# A nanobody against a bacterial polymerase nucleotidyl transferase domain-containing protein

Target sequence: MIKAGCIPAWKTVNDGLDSQYQQAWKTAFRAAKVLRKRFKADEIRIGGSLLKRDRFHENSDIDLIVPGFTLSDKMDAERVLDCGHCSHAIDIVPLKSMLPLKAAYFLGRSVPIESR

Starting nanobody, numbered sequentially along the chain: QVQLQESGGGLVQAGGSLRLSCAASGIDIDDASAAWYRQTPGKQRERIAIIGIIGNTYYVDSVKGRFTISRDDAKNTMYLQMNSLIPEDTAVYYCNLINYLRPGAASFWGRGTQVTVSS

Predicted complex (target, then binder):
Amino acid sequence: MIKAGCIPAWKTVNDGLDSQYQQAWKTAFRAAKVLRKRFKADEIRIGGSLLKRDRFHENSDIDLIVPGFTLSDKMDAERVLDCGHCSHAIDIVPLKSMLPLKAAYFLGRSVPIESR
Amino acid sequence: QVQLQESGGGLVQAGGSLRLSCAASGIDIDDASAAWYRQTPGKQRERIAIIGIIGNTYYVDSVKGRFTISRDDAKNTMYLQMNSLIPEDTAVYYCNLINYLRPGAASFWGRGTQVTVSS
Repeated sequence: MIKAGCIPAWKTVNDGLDSQYQQAWKTAFRAAKVLRKRFKADEIRIGGSLLKRDRFHENSDIDLIVPGFTLSDKMDAERVLDCGHCSHAIDIVPLKSMLPLKAAYFLGRSVPIESR
Repeated sequence: QVQLQESGGGLVQAGGSLRLSCAASGIDIDDASAAWYRQTPGKQRERIAIIGIIGNTYYVDSVKGRFTISRDDAKNTMYLQMNSLIPEDTAVYYCNLINYLRPGAASFWGRGTQVTVSS
């Protein structure tokens, strides 16, 4: 379980943390707060390139896997995050509308984040 | 009791810069989308810059590249950095916060601050 405010870090003396990577995690936690409080998401998970620092780059999406979301929930939540005209890198993966094997695939490739 | 207090307006020469501040109390700006609007006499209030709750931004074409919206969560304050000002930027500037964490999102406004750009 990755807790809010506890950004995963690959600590090395010479490399430091990529500020863009840290900002992506902060963005993910801000989005997750909206999903929990406004859209009543019970469980939220992080997937994709945020879990693998080597694959993270400036054009990476932020994958939020939400087991309890339908496609309609995804669309409504992304509209709120869009703030009218703003683009964002958040990709909400709504497992409730998926076939069971596809949902299991995403669950196995993601890590839960703190629900509060 | 949500309160928004704008500051930083005033008189500035064309080509100059100003930084507007919007200090919030009674609401955590982390829980809100924020915007700057401006209004000239006889015209409708225009939204010129937005910062979303996840940090994404939008600017109307007339200010894009010259104005920058930002926020400082530690100070619970939002900013508008205005560079390369022209007389057409003369207006009353308002900050606006919308709390998207509740259905029927509540909207809050500041009193406004005058910006006057002289040639």

All structures and outcomes here were computed, and none was confirmed by experiment.

## CDR3 and CDR2 along the target's helices

The first mutant had tyrosine in place of both Asn99 and Leu101 in the binder's CDR3. Asn99 had made no lasting contact, while Leu101 had rested against the target's Val34 and Lys37. The complex was predicted to be looser than with the current lead, the starting design. Its pose was uncertain, so neither tyrosine could be singled out.

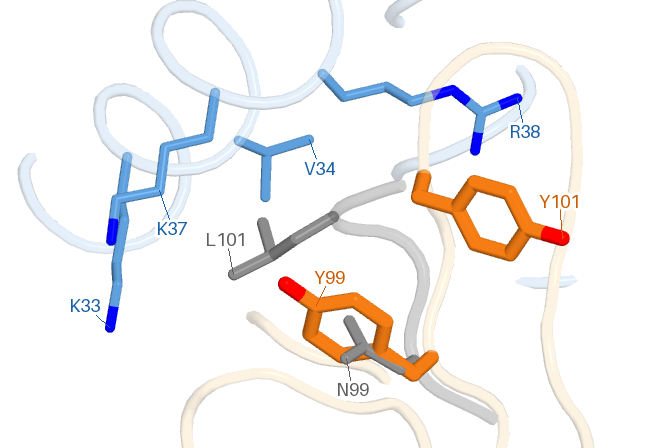
Tyrosines in place of Asn99 and Leu101, overlaid on the earlier pose near Val34, Lys37 and Arg38, with old side chains gray, new ones orange and target residues blue. The close-ups each come from a single predicted structure, whose polar contacts are dashed; a bond that most other predictions lack is treated as absent in the text.

Next, glutamine in place of Asn56 accompanied tyrosine in place of Leu101. Asn56, in CDR2, had touched the target's Cys86 and hydrogen-bonded to the backbone of Leu81 and Ser87. This binder was expected to bind less avidly than the current lead. It could not be placed reliably, leaving either replacement a possible cause.

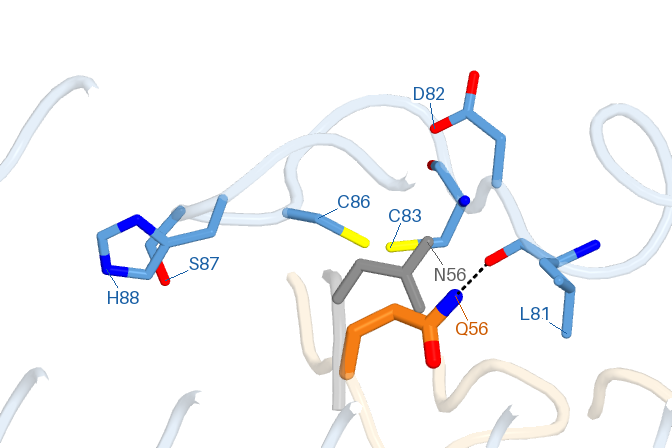
Glutamine in place of Asn56, near the target's Leu81, Cys86 and Ser87.

Another mutant had leucine in place of Ile54, which had nestled among the target's Thr27, Arg30, Ala31, Leu81 and His88. In silico, affinity declined. No dependable pose emerged to explain why moving a side-chain branch mattered here.

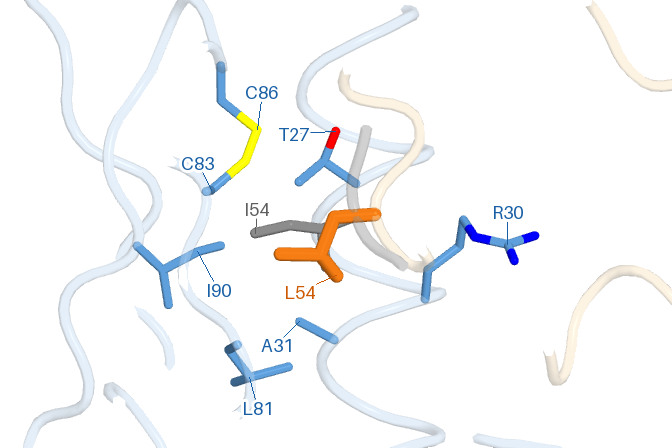
Leucine in place of Ile54, among the target's Thr27, Arg30, Ala31 and Leu81.

## Around the target's cysteine loop

Isoleucine in place of Thr57 changed a binder residue that had only grazed the target's Cys86. With this replacement, the binder was predicted to bind less strongly. Its placement was unclear, though an extra hydrophobic group at the interface's edge may have had little to bury itself against.

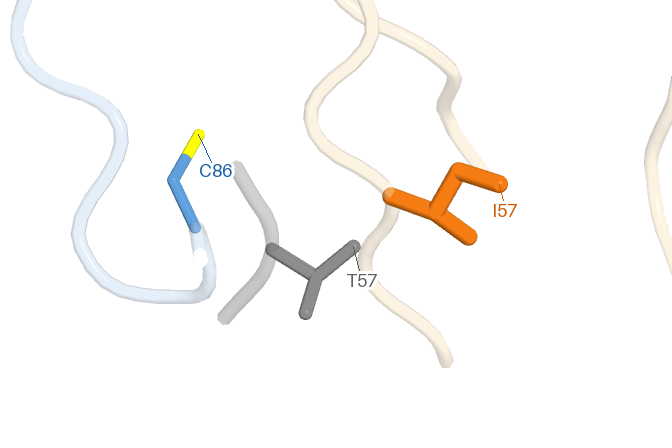
Isoleucine in place of Thr57, beside the target's Cys86.

Histidine in place of Tyr58 was then paired with lysine in place of Tyr100. Tyr58 had leaned on the target's His85, while Tyr100 had touched Val80 and hydrogen-bonded through its backbone to Arg38. The modelled complex was likely looser than the current lead's. Without a trustworthy pose, the two effects could not be untangled.

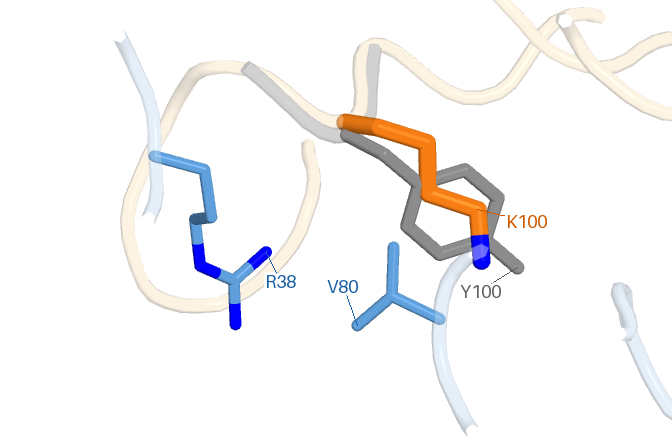
Lysine in place of Tyr100, overlaid on the earlier pose near the target's Arg38 and Val80.

The next mutant carried tryptophan in place of both Ser33 and Ile50. Ser33 had brushed the target's Cys83, and Ile50 had lain against Cys83 and Cys86. Binding was expected to be less avid. The pose was unresolved, but two large rings may have crowded the loop.

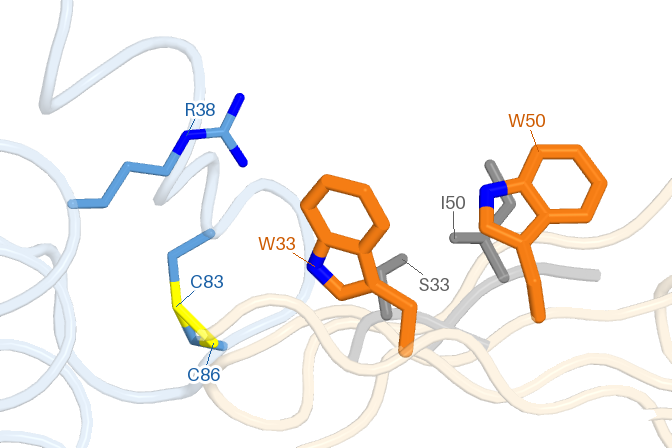
Tryptophans in place of Ser33 and Ile50, near the target's Cys83 and Cys86.

Glutamine in place of Asn56 was also tested alone, at the residue that had bonded to the target's Leu81 and Ser87 backbone. Computed affinity fell below the current lead's. No reliable pose was found. Glutamine offers the same amide one carbon farther out, which plausibly spoiled the hydrogen-bond geometry.

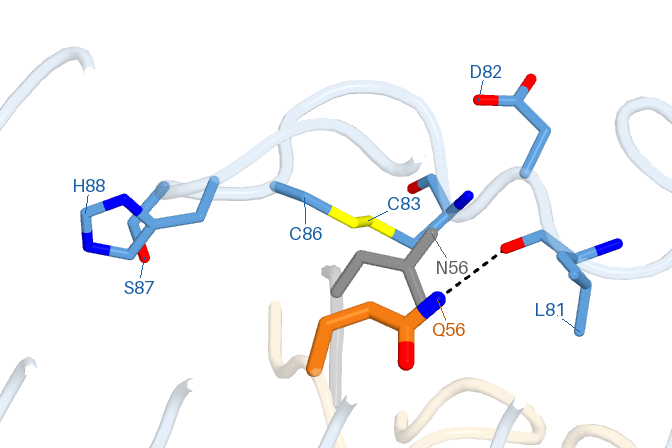
Glutamine in place of Asn56, with the target's Leu81, Cys86 and Ser87.

Tryptophan in place of Gly52 put a large side chain where the binder had scarcely met the target's Cys83. Predicted binding was weaker. The model settled on no clear arrangement, but glycine may have left room that the target's loop needed.

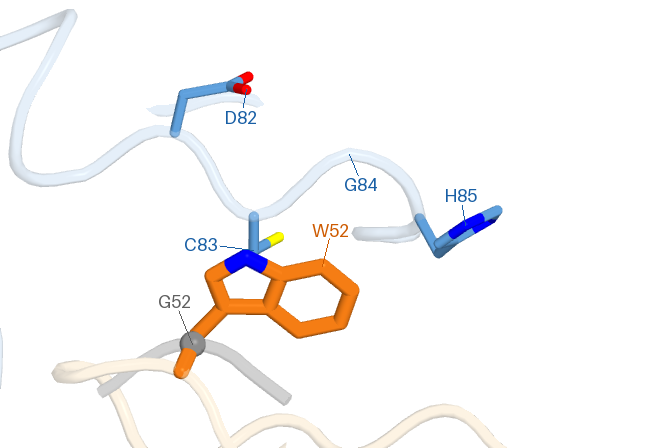
Tryptophan in place of Gly52, beside the target's loop from Asp82 to His85.

## Beside the target's Val34 and Arg38

Valine in place of Ile53 came with alanine in place of Leu101. Both original residues had touched the target's Val34, and Leu101 had also reached Lys37. The predicted complex was looser than with the current lead. Its geometry was uncertain, although trimming both side chains could have reduced hydrophobic burial.

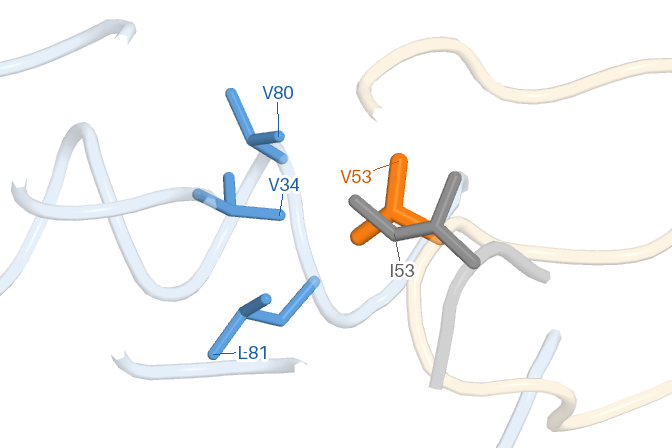
Valine in place of Ile53, near the target's Val34, Val80 and Leu81.

Glutamine in place of Arg102 altered a binder residue whose backbone had hydrogen-bonded to the target's Arg38. This mutant was expected to bind less avidly. It lacked a convincing pose, and the old contact offered no explanation, since glutamine has the same backbone.

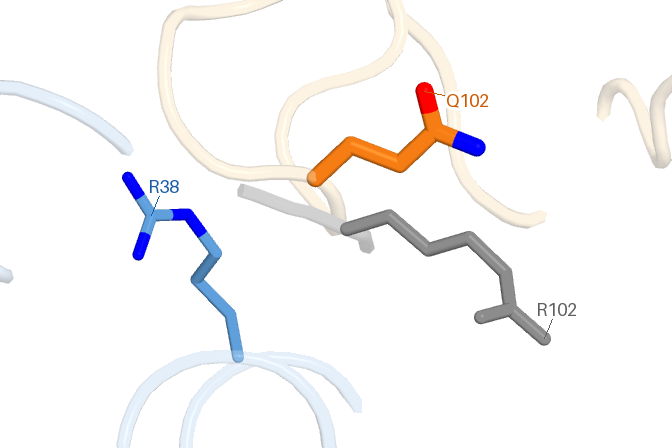
Glutamine in place of Arg102, beside the target's Arg38.

Valine in place of Leu101 shortened the side chain that had met the target's Val34 and Lys37. In silico, affinity dropped, and the binder's position was doubtful. Since mutants with tyrosine or alanine here had also fallen short, leucine's particular shape may have mattered. The starting design remained the current lead.

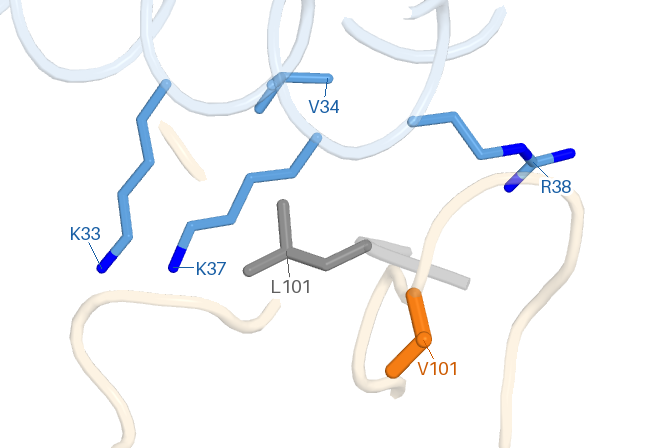
Valine in place of Leu101, overlaid on the earlier pose near the target's Val34 and Lys37.

## The flanks of CDR2 and CDR3

Leucine in place of Gly55 was combined with lysine in place of Tyr100. Gly55 had had no regular partner, whereas Tyr100 had contacted the target's Val80 and Arg38. This binder was predicted to bind more strongly and became the current lead, carrying both replacements forward.

Leu55 lay against the target's Arg30, whose long stem offers a hydrophobic surface. Lys100 still touched Val80 and hydrogen-bonded to the backbone of Arg79 and Asp82. Elsewhere, the binder's Asp31 switched its salt bridge from Lys33 to Arg38, and Ile53 gained Val80 and Leu81. Ile54 lost the target's His88, and Asn56 lost its bond to Leu81. The interface had apparently shifted. Lys100 had also appeared in an unfavorable pair, so its value may have depended on its neighbors, and neither replacement could take sole credit.

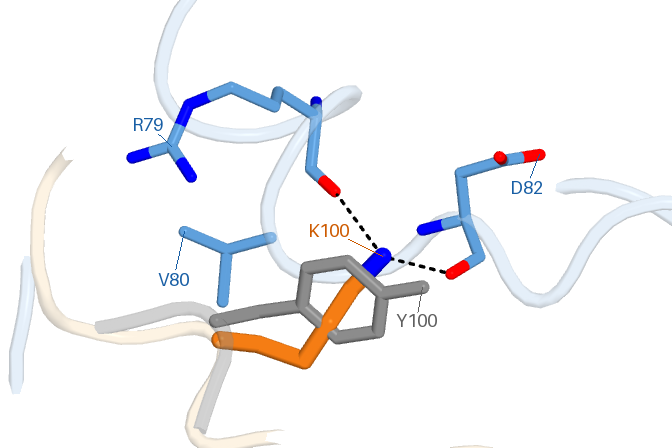
Lysine in place of Tyr100 near the target's Arg79, Val80 and Asp82, with the old binder overlaid on the new pose.

On this background came histidine in place of Tyr58 and tyrosine in place of Asn99. Tyr58 had been touching the target's His85 and Cys86, while Asn99 still had no steady partner. The complex was predicted to be tighter, and this mutant became the current lead.

His58 kept only His85. Tyr99 lay against the target's Arg38 and hydrogen-bonded to it, a natural pairing for a polar aromatic ring and an arginine. The binder's Asp30 traded its salt bridge with Arg30 for bridges with Lys33 and Lys37. Both replacements had appeared in unfavorable mutants before, so the shifted interface may have let one or both contribute.

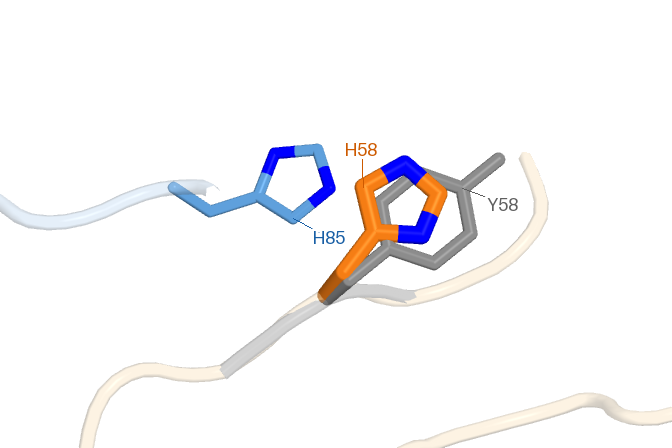
Histidine in place of Tyr58 beside the target's His85, with the old binder overlaid on the new pose.

## The center of CDR2 and its surroundings

Leucine in place of Ile54 was tried again. In the current lead, Ile54 had touched the target's Thr27, Ala31, Cys83, Cys86 and Ile90. The mutant was expected to bind more avidly and took over as the current lead.

Leu54 kept those neighbors and added Arg30 and Leu81, probably filling this largely hydrophobic pocket more completely. The binder's Lys100 also came to rest against the target's Arg79, and their like charges were no longer close. The same replacement had been unfavorable in the starting design, suggesting that its fit depended on how the loop was seated.

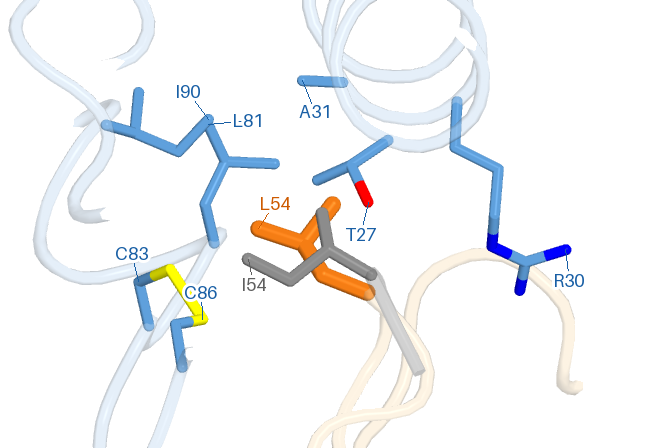
Leucine in place of Ile54, surrounded by the target's Thr27, Arg30, Ala31, Leu81, Cys83, Cys86 and Ile90.

Asparagine in place of Gly52 was then joined by serine in place of Gly104. Gly52 had had no steady contact, while Gly104's backbone had hydrogen-bonded to the target's Arg79. Computed affinity declined sharply relative to the current lead.

Asn52 touched the target's Cys83, but Ser104 lost the Arg79 bond. The binder's Asn56 also lost its bond to the Asp82 backbone, and Asp31 lost Val34 and its salt bridge with Arg38. Glycine allows close approaches and unusual backbone angles, so either replacement could have disturbed the fit.

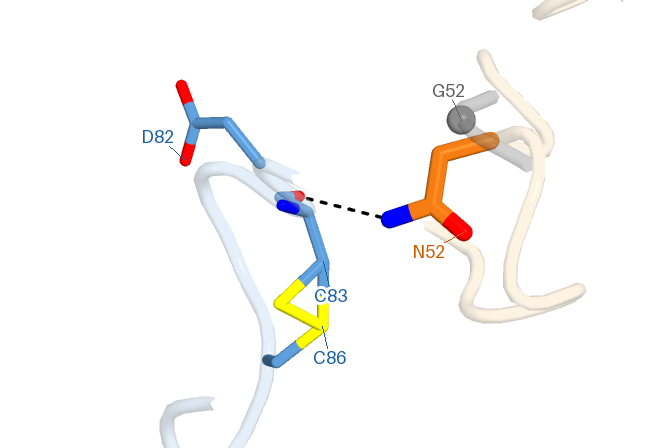
Asparagine in place of Gly52, near the target's Asp82, Cys83 and Cys86.

Asparagine in place of Gly52 was also paired with isoleucine in place of Thr57. The glycine had been free of steady contacts, and the threonine had just skimmed the target's His85. This binder was predicted to bind much less strongly.

Asn52 touched Cys83 and hydrogen-bonded to its backbone, while Ile57 found no partner. The binder's Asp30 swung from Lys37 to Arg30, and Asp31 again lost Val34 and its Arg38 salt bridge. The repeated losses suggested that a side chain at position 52 displaced the binder, although Ile57 had been unfavorable alone too.

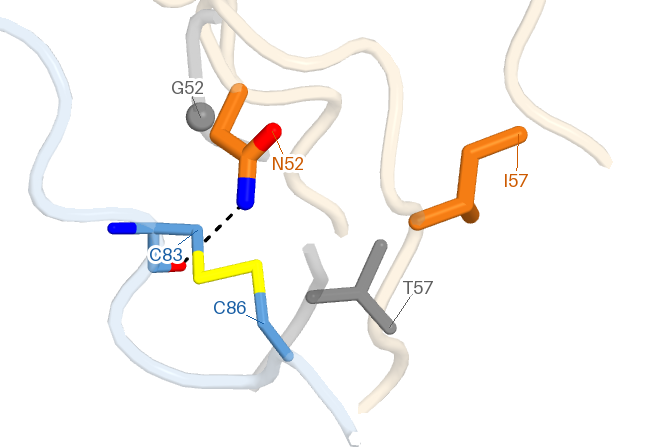
Asparagine in place of Gly52 and isoleucine in place of Thr57, near the target's Cys83 and Cys86.

Leucine in place of Ile53 came with tyrosine in place of Leu101. Ile53 had touched the target's Val80 and bonded through its backbone to Arg30, while Leu101's backbone had bonded to Arg79. The modelled complex was looser than with the current lead.

Both new residues preserved those contacts. However, the binder's Asp31 lost its packing against Val34 and Arg38 and its Arg38 salt bridge, gaining only a backbone hydrogen bond to that arginine. The cost therefore seemed indirect.

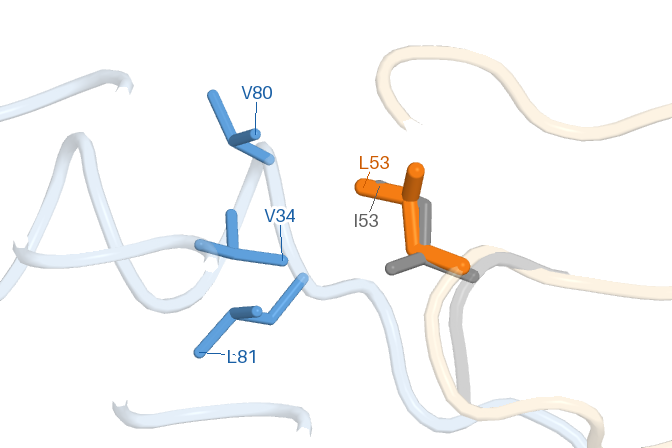
Leucine in place of Ile53, near the target's Val34, Val80 and Leu81.

## The whole interface

The best design carried Leu54, Leu55, His58, Tyr99 and Lys100. Its interface was modelled with confidence, and its predicted binding was far better than the starting design's.

Final sequence: QVQLQESGGGLVQAGGSLRLSCAASGIDIDDASAAWYRQTPGKQRERIAIIGILLNTHYVDSVKGRFTISRDDAKNTMYLQMNSLIPEDTAVYYCNLIYKLRPGAASFWGRGTQVTVSS

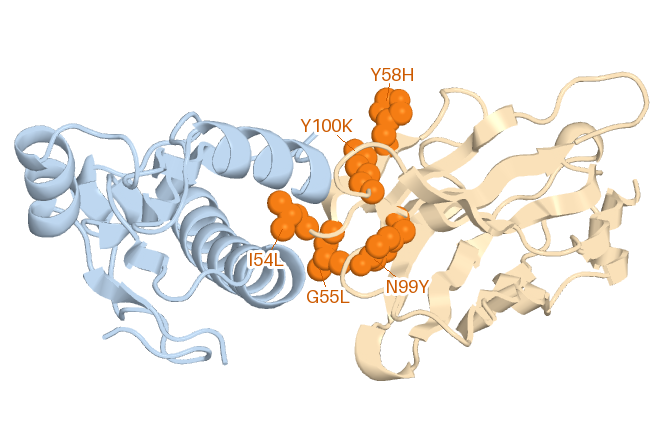
The final complex, with the target pale blue, the binder pale orange and side chains that differ from the start as orange spheres.

The predictions favored an aliphatic CDR2 core. Once the surrounding replacements were present, leucine at binder position 54 suited the pocket lined by the target's Ala31, Leu81, Cys83, Cys86 and Ile90. Beside it, Ile53 met the target's Val80 and Leu55 met Arg30. The target's cysteine loop was best served by a short amide at position 56, bonding to the Asp82 and Gly84 backbone, with a ring at 58 against His85.

Around that core, the predictions favored complementary charges. The binder's Asp28, Asp30 and Asp31 paired with the target's Lys37, and Asp31 joined Tyr99 in holding Arg38. The binder's Lys100 formed a salt bridge with the target's Asp82, and Arg102 did so with the target's Asp73 and Asp76.

The predictions disfavored lengthening Asn56, putting isoleucine at 57, or replacing Leu101 or Arg102. Mutants that changed Ile53 or added bulk at 33, 50, 52 or 104 also fared worse, though most carried paired replacements. Above all, the predictions favored keeping glycine at 52 and preserving the salt bridge from the binder's Asp31 to the target's Arg38.